# Fitting a nanobody to a Panacea domain protein

A protein surface that mixes charged and greasy side chains poses an awkward problem: covering the greasy parts also strips water from polar groups, which then need new partners. Here that surface belonged to the antitoxin SocA-like Panacea domain-containing protein of Pseudidiomarina marina. All structures and binding outcomes below were predicted, not measured.

Target: MGLIMLSNDVFAKALLQRAESKHISVDNLKLQKLTYYCQGYHLAIYKEPAFDGEICAWEHGPVVSELYNTYRGFGSTCIISQADTDYFSEISESVQHIVDWVLETYGRVGSWTLRNKTHQERPWLSHYDSETCKADNRVITHTELQSFFKENLVAAQDSYLAALLDSVESEAIDVPEHIQNEDQFYAWIMDDSQS

Starting nanobody: QVQLVESGGGSVQAGGSLRLSCAASGYTYNIVAMAWFRQAPGKGDERVAVILTDSGSANYADSVKGRFTISQDNAKNTVYLQMNSLKPEDTALYYCASIRELTSRRVLYNWGQGTQVTVSS

Backbone model:
């Protein structure tokens, strides 16, 4: 189906690198929200997570705790991406498509605005107690994410996301396992024995 | 979604020529190839030509090599099939397909409705 699940560390580096190439500033709070949207839409469209790691419902919204801790040294300042490896080109194309869409859609929205948006969404709200005014800090499950983002995807009527969903839910064809590189892929497409 | 609309079909005498067009509209992201297929009465589908959208490299079924030419006009999102020296056995419903790369392990074909070509002797 897809590639082996991506580590949250490599995912975040790919996202940050791509954001930098698009001139999008990302602090730690925004990183967490963009990561949440990426995971949710990838689950809704491709029926699998974009990366390994749990998203938890914290006071300021959905967070991957390991990523938050990795980048806490920046405080509230923008994260500076290291440019010694091309992380974005190494992630799967399904994750690339979602990262690009999320960056284009939410990347220039302010970090607190995104945080406030997540506070109006069921995945976080289902972990919030209005009497104590506290989130429960528990895991937002893949099922909770997938359910909400599938509804949100349909309601948004976004043509790009709809095309991605259509492609997954229609008659896709598996590339044979022996095809391992781009040259072999194009040769396979060109082979006149194709059905 | 991509929508494919064929045109240019019709009736022609053996030895004649026709040019089919396939106009693509809608979402064309990651379409890596376009192809022409045909379905003759009582036979299965046959891919007659394929073209890679980025390089323009093409390949053909043996039955049409030297007679058919696939080409593209990226500015109009249109793919053509020039059919020369037509034979009665070329009679078929001709339809185009787009091949979209979804992931490195999955591709998606989208199909047009087709246009009829009839070659009389």
């Amino acid at each position: 189906m897809g590639l082996i699940m991506l580590s949250n560390d490599v995912f975040a580096k790919a996202l940050l690198q791509r954001a930098e190439s698009k001139h999008i500033s990302v602090d730690n709070l925004k990183l967490q929200k963009l990561t949440y949207y990426c995971q949710g839409y990838h689950l809704a469209i491709y029926k699998e997570p974009a990366f390994d790691g749990e998203i938890c419902a914290w006071e300021h919204g959905p967070v991957v705790s390991e990523l938050y801790n990795t980048y806490r040294g920046f405080g509230s300042t923008c994260i500076i991406s290291q440019a010694d490896t091309d992380y974005f080109s190494e992630i799967s194309e399904s994750v690339q498509h979602i990262v690009d869409w999320v960056l284009e859609t939410y990347g220039r929205v302010g970090s607190w605005t995104l945080r406030n948006k997540t506070h109006q969404e069921r995945p976080w709200l289902s972990h919030y107690d209005s009497e104590t005014c506290k989130a429960d800090n528990r895991v937002i499950t893949h099922t909770e994410l997938q359910s909400f983002f599938k509804e949100n995807l349909v309601a948004a009527q976004d043509s790009y996301l709809a095309a991605l969903l259509d492609s997954v839910e229609s008659e896709a064809i598996d590339v044979p396992e022996h095809i391992q590189n781009e040259d072999q892929f194009y040769a396979w497409i060109m082979d006149d024995s194709q059905s | 979604q991509v929508q494919l609309v064929e045109s240019g079909g019709g009736s022609v005498q053996a030895g004649g020529s026709l040019r089919l067009s396939c106009a693509a509209s809608g979402y064309t992201y990651n379409i890596v190839a376009m192809a022409w297929f045909r379905q003759a009465p009582g036979k299965g589908d046959e891919r007659v030509a394929v073209i890679l959208t980025d390089s323009g490299s093409a390949n053909y079924a043996d039955s049409v090599k030297g007679r058919f030419t696939i080409s593209q006009d990226n500015a109009k999102n249109t793919v053509y099939l020039q059919m020369n020296s037509l034979k009665p056995e070329d009679t078929a419903l001709y339809y185009c397909a787009s091949i979209r790369e979804l992931t490195s392990r999955r591709v998606l074909y989208n199909w047009g409705q087709g246009t009829q070509v009839t070659v009389s002797s």

Numbering runs sequentially along each chain, not by an antibody scheme. Every mutation was made in the binder, on the best design so far (the incumbent). The starting nanobody had no reliable placement on the target.

## Design 1

Against the incumbent, Tyr29Leu in CDR1 and Leu52Ala in CDR2 were predicted to leave binding about the same. Trimming both side chains produced no dependable pose, and neither mutation was kept.

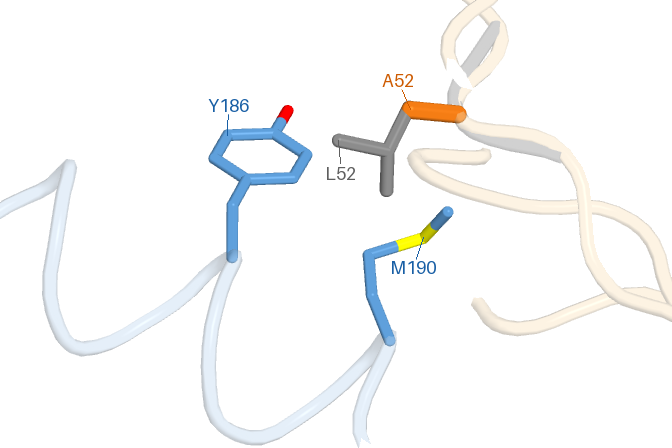
Leu52Ala near target Tyr186 and Met190, with the old binder overlaid on the new pose, old side chain gray, new orange and target residues blue. In every panel, a dashed line is a polar contact in that particular model; some don't hold up in repeat predictions, and the text doesn't count them.

## Design 2

Ser104Ala, Arg105Phe and Leu108Tyr were modeled next, and appeared to leave binding essentially unaffected. CDR3 lost a charge and gained aromatic rings, but remained unplaced, so the incumbent stayed.

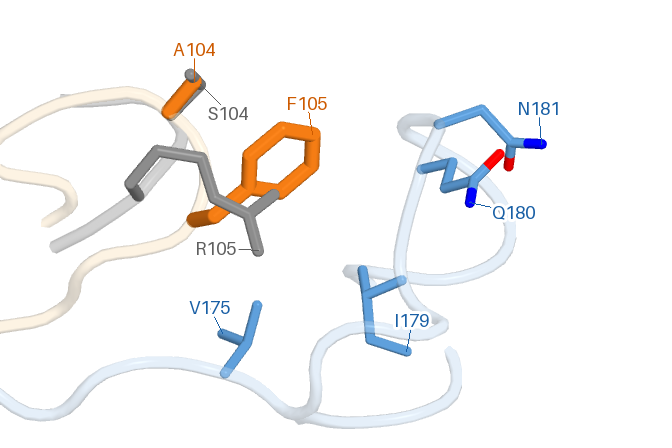
Arg105Phe and Ser104Ala, with target Val175, Ile179, Gln180 and Asn181.

## Design 3

As I read the prediction, Tyr27Phe in CDR1 with Leu102Ile and Val107Pro in CDR3 was a loss for binding. Proline removes a backbone hydrogen-bond donor, which may have mattered, though no trustworthy pose showed it.

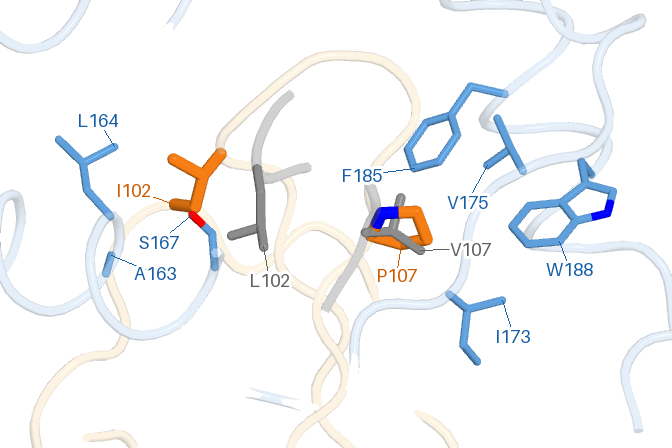
Val107Pro and Leu102Ile, with target Ile173, Val175, Phe185 and Trp188.

## Design 4

The computed outcome of Leu52Val, Leu102Met and Arg105Gly was no real change. A smaller CDR2 side chain and a more flexible CDR3 left the docking uncertain, and the set was dropped.

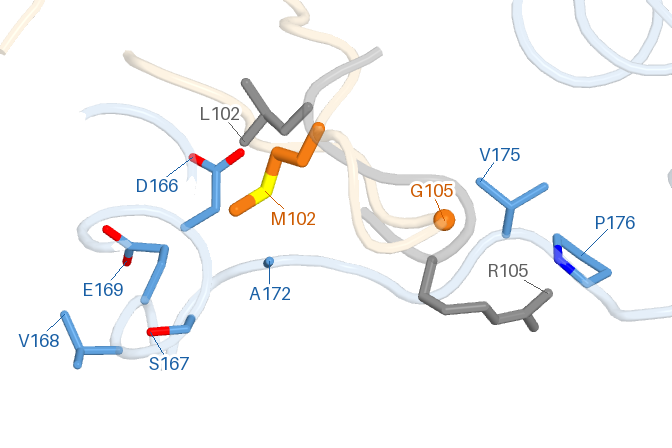
Arg105Gly and Leu102Met, with target Val168, Ala172 and Val175.

## Design 5

Tyr29Pro, Leu102Ile and Val107Ile were predicted to leave the nanobody roughly level with the incumbent, which stayed. Constraining CDR1 while reshaping aliphatic side chains in CDR3 yielded no convincing interface.

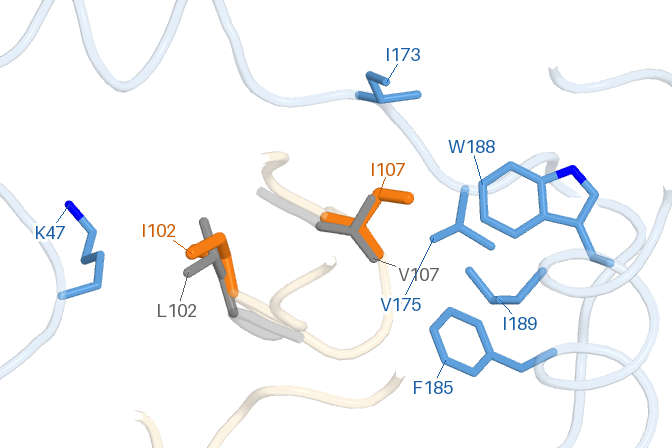
Val107Ile and Leu102Ile, with target Ile173, Phe185 and Trp188.

## Design 6

When modeled, Glu101Tyr, Leu108Pro and Tyr109Glu appeared to impair binding. They moved a negative charge along CDR3 and restricted its backbone, but there were no reliable contacts to explain the loss.

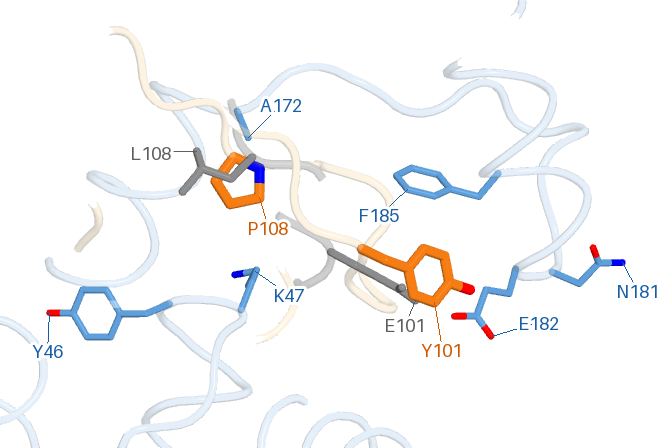
Leu108Pro and Glu101Tyr, with target Ala172, Glu182 and Phe185.

## Design 7

To my eye, Tyr29Asn with Asn59Phe was a non-event for predicted binding. Taking a ring from CDR1 and adding one to CDR2 left the pose unresolved and the incumbent in place.

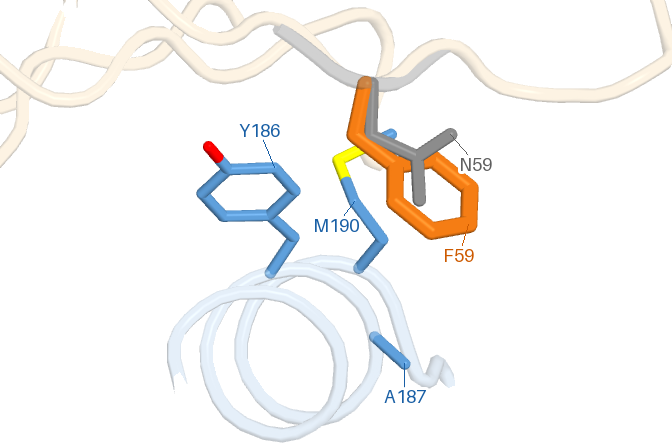
Asn59Phe, with target Tyr186, Ala187 and Met190.

## Design 8

The outcome of Asn59Trp and Val107Ser was a predicted loss of binding. Either extra bulk in CDR2 or lost hydrophobic surface in CDR3 could have been responsible; without a settled pose, I could not tell.

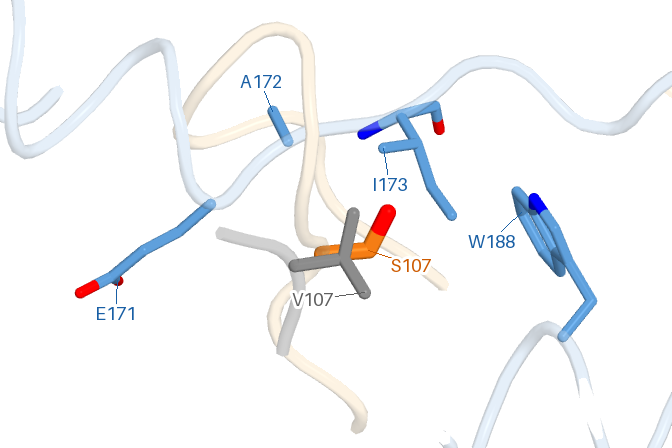
Val107Ser, with target Glu171, Ala172, Ile173 and Trp188.

## Design 9

Against the incumbent, Tyr27Phe, Leu52Trp and Arg106Tyr were predicted to make a poorer binder. Removing a CDR3 positive charge may have been costly against this acidic target, but no credible pose supported that guess.

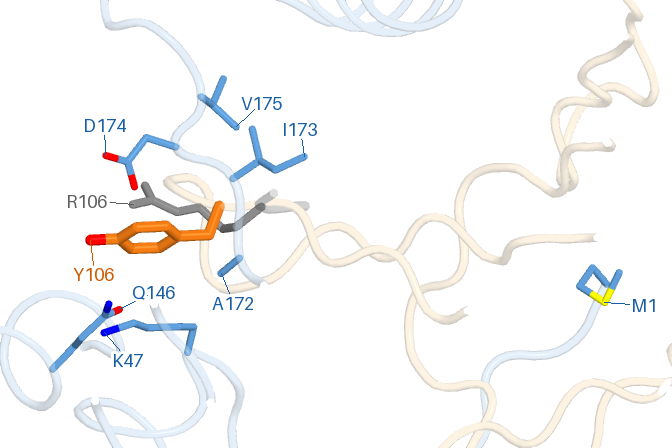
Arg106Tyr, with target Lys47, Ala172, Ile173 and Asp174.

## Design 10

Val107Glu and Leu108Thr, once modeled, appeared to weaken binding. Both made a greasy stretch of CDR3 more polar and perhaps harder to bury, although its placement remained unknown.

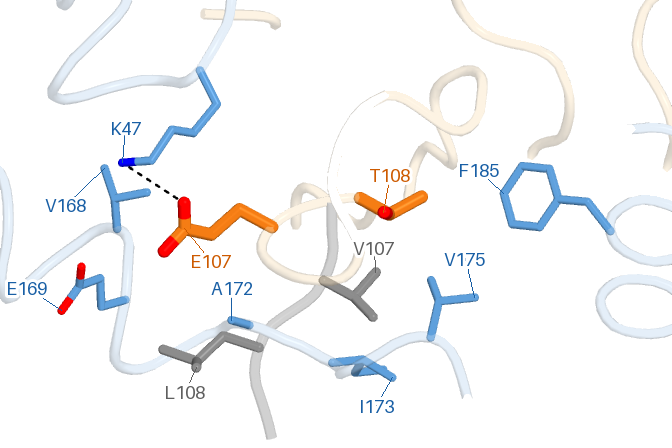
Val107Glu and Leu108Thr, with target Ala172, Ile173 and Phe185.

## Design 11

I read Val50Phe with Arg105Phe as a loss for predicted binding. New phenyl rings in CDR2 and CDR3 gave no well-defined complex, leaving the cause open.

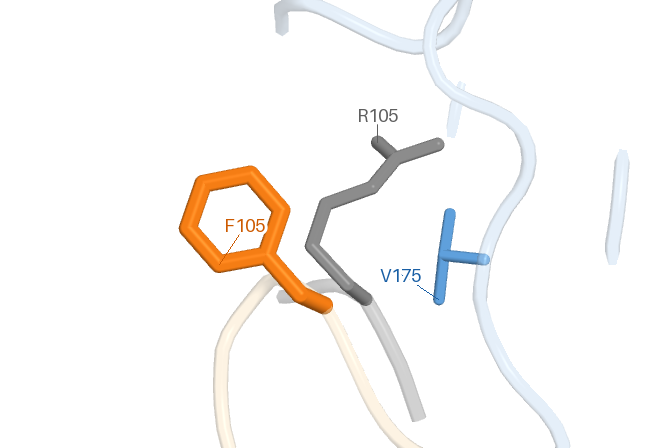
Arg105Phe, with target Val175.

## Design 12

The computed result of Val50Ile, Val107Tyr and Leu108Tyr was little change in binding. Enlarging these side chains did not settle the pose, and the starting nanobody remained the incumbent.

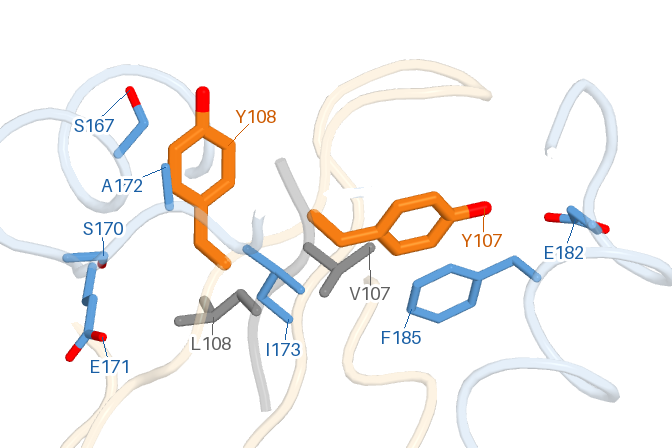
Val107Tyr and Leu108Tyr, with target Glu171, Ala172, Ile173 and Phe185.

## Design 13

Against the incumbent, Ser57Glu, Glu101Arg and Ser104Thr were predicted to make a better binder, and all were carried forward. A credible pose emerged, in which CDR3 Arg101 formed a salt bridge with target Glu182 and lay against target Phe185. In CDR2, Glu57 rested on target Met190, while binder Thr104 only grazed target Val175.

The charge reversal seemed the likeliest explanation, since it could turn repulsion between carboxylates into attraction, but it was not tested alone.

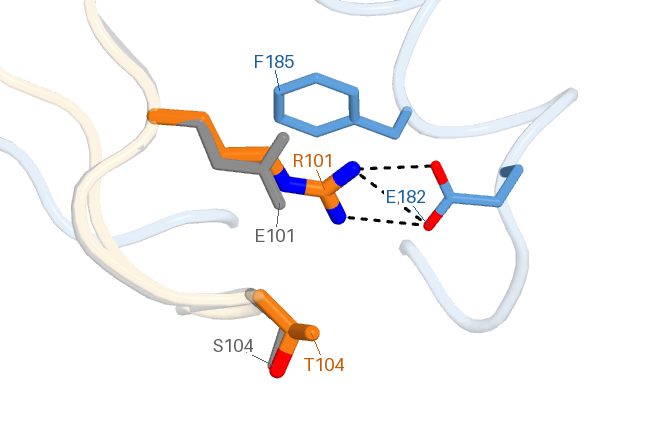
Glu101Arg and Ser104Thr, with target Glu182 and Phe185.

## Design 14

Asn30Ser and Val107Ile were modeled together and appeared to enhance binding, giving a new incumbent. Where Asn30 had lacked a steady partner, Ser30 touched and hydrogen-bonded to target Glu93. Ile107 kept valine's backbone hydrogen bond with target Ile173 and its packing against target Ile173, Phe185 and Trp188, perhaps filling that patch more fully.

The pose also shifted. Binder Tyr27 left target Met5, Glu48 and Pro49 for His97, and binder Tyr29 gained packing and a hydrogen bond with target Gln96. Either mutation could have driven the gain.

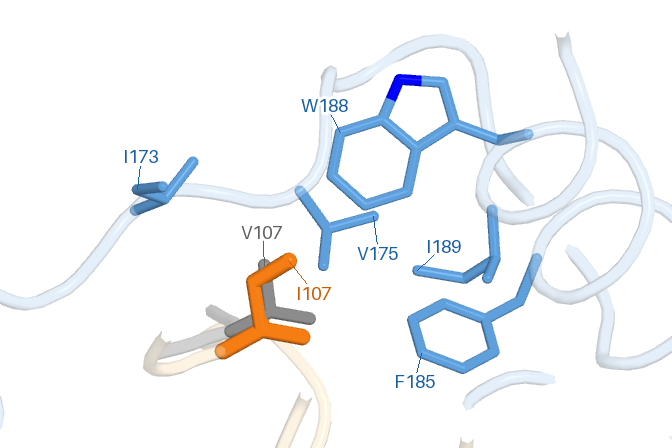
Val107Ile, with target Ile173, Phe185 and Trp188.

## Design 15

The way I saw it, Arg101Lys, Arg105Met and Leu108Tyr were a predicted loss for binding. Lys101 still touched target Phe185 but, despite its charge, lost the salt bridge to Glu182. Met105 retained only the backbone pairing with target Val175, giving up arginine's packing against target Leu3, Glu48 and Val175 and its hydrogen bonds to the backbone of Val175, Pro176 and Ile179. Tyr108 kept target Ala172 but lost Glu171.

The pose moved, breaking the CDR1 contacts with target Gln96 and His97. I suspect neither lysine nor methionine could replace arginine's broad array of hydrogen-bond donors.

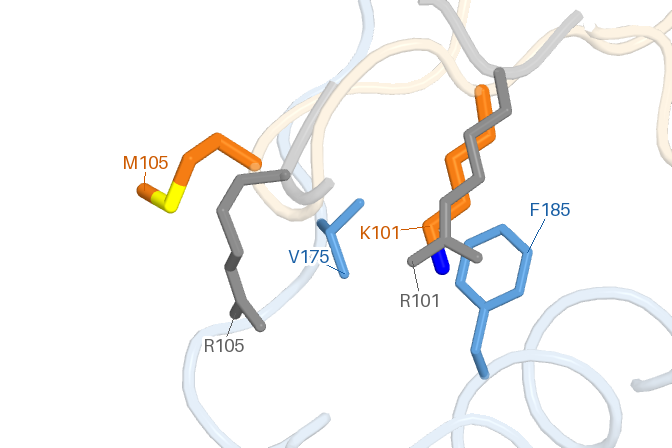
Arg105Met and Arg101Lys, with target Val175 and Phe185.

## Design 16

The outcome of the reversions Ser30Asn, Arg101Glu and Thr104Ser was a computed loss of binding. Asn30 let go of target Glu93, and Glu101 lost the bridge to target Glu182 while scarcely reaching Phe185. Ser104 merely brushed target Val175, whereas the incumbent's Thr104 had hydrogen-bonded to target Glu48.

As the pose shifted, CDR1 lost target Gln96 and His97, binder Tyr27 returned to target Met5 and Glu48, and the backbone of binder Gln1 bonded to that same glutamate. Those substitutes apparently did not compensate.

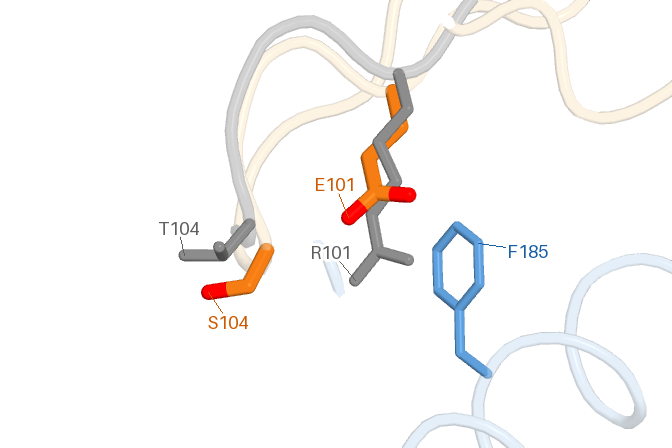
Arg101Glu and Thr104Ser, with target Phe185.

## Design 17

Leu102Ile, Arg105Tyr and Leu108Ala were predicted to improve on the incumbent, and were kept. Ile102 preserved its backbone's hydrogen bonds with target Ser94, but traded packing against target Tyr46, Glu93 and Ser94 for Ala172. Tyr105 retained the backbone pairing with target Val175 and contact with Leu3 and Glu48. It hydrogen-bonded to the target backbone at Leu3, where arginine had reached Val175, Pro176 and Ile179. Ala108 held target Glu171 but released Ala172.

These exchanges did not obviously explain the gain; the loop may simply have fitted more comfortably.

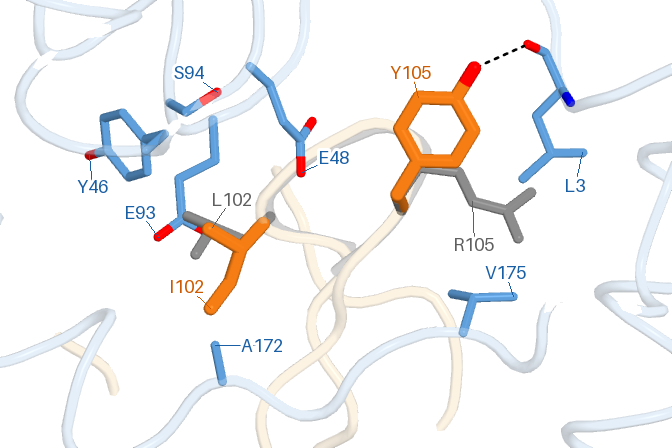
Arg105Tyr and Leu102Ile, with target Leu3, Glu48, Ser94, Ala172 and Val175.

## Design 18

Val32Asn, Arg101Met and Arg106Tyr, when modeled, appeared to impair binding severely, and the pose was no longer reliable. In the incumbent, Val32 had only skimmed target Phe185 and Tyr186, but Arg101 had bridged to target Glu182 and leaned on Phe185. Binder Arg106 had bridged to target Glu48, bonded to the backbone of Tyr46 and lain along Ala172, Ile173 and Asp174. Losing both salt bridges was the plausible cause, though polar Asn32 could have contributed.

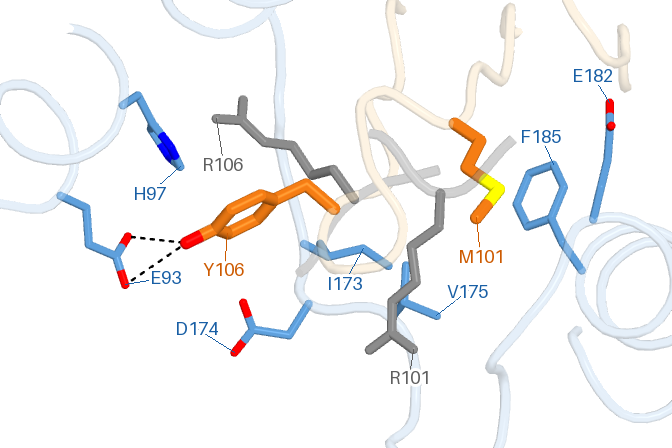
Arg106Tyr and Arg101Met, with target Ile173, Asp174, Glu182 and Phe185.

## What the predictions favored

Design 17 was the best overall, predicted to bind far better than the start, with a moderately confident interface. It carried Asn30Ser, Ser57Glu, Glu101Arg, Leu102Ile, Ser104Thr, Arg105Tyr, Val107Ile and Leu108Ala.

Final nanobody: QVQLVESGGGSVQAGGSLRLSCAASGYTYSIVAMAWFRQAPGKGDERVAVILTDSGEANYADSVKGRFTISQDNAKNTVYLQMNSLKPEDTALYYCASIRRITTYRIAYNWGQGTQVTVSS

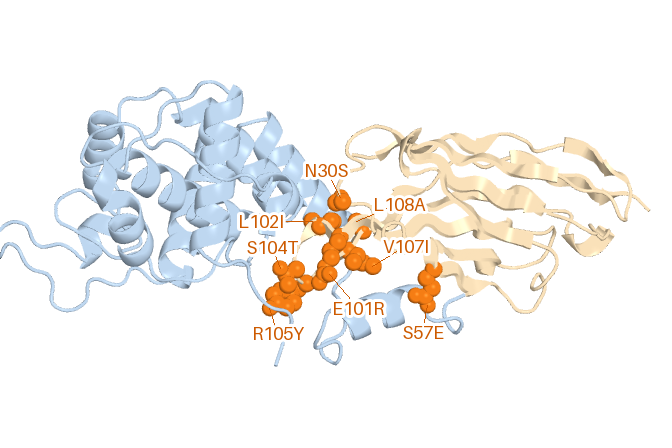
The final complex, target pale blue and binder pale orange, with side chains that differ from the start as orange spheres.

No mutation was tested alone, so preferences at single positions are inferences. The predictions favored a CDR3 with arginines at 101 and 106, facing target Glu182 and Glu48, and an aliphatic residue at 107 against target Ile173, Phe185 and Trp188. The binder's backbone at 102, 105 and 107 paired with target Ser94, Val175 and Ile173, respectively. At 105, tyrosine or arginine offered both packing and hydrogen bonding.

Around that core, the favored design placed a small hydroxyl at binder position 30, beside target Glu93, and tyrosines at 27 and 29, beside target Gln96. Binder Val50, Leu52 and Glu57 covered target Met190.

The predictions argued against replacing Arg101, even with lysine, against tyrosine at 106, and against proline, serine or glutamate at 107: every design making one of those changes fared worse.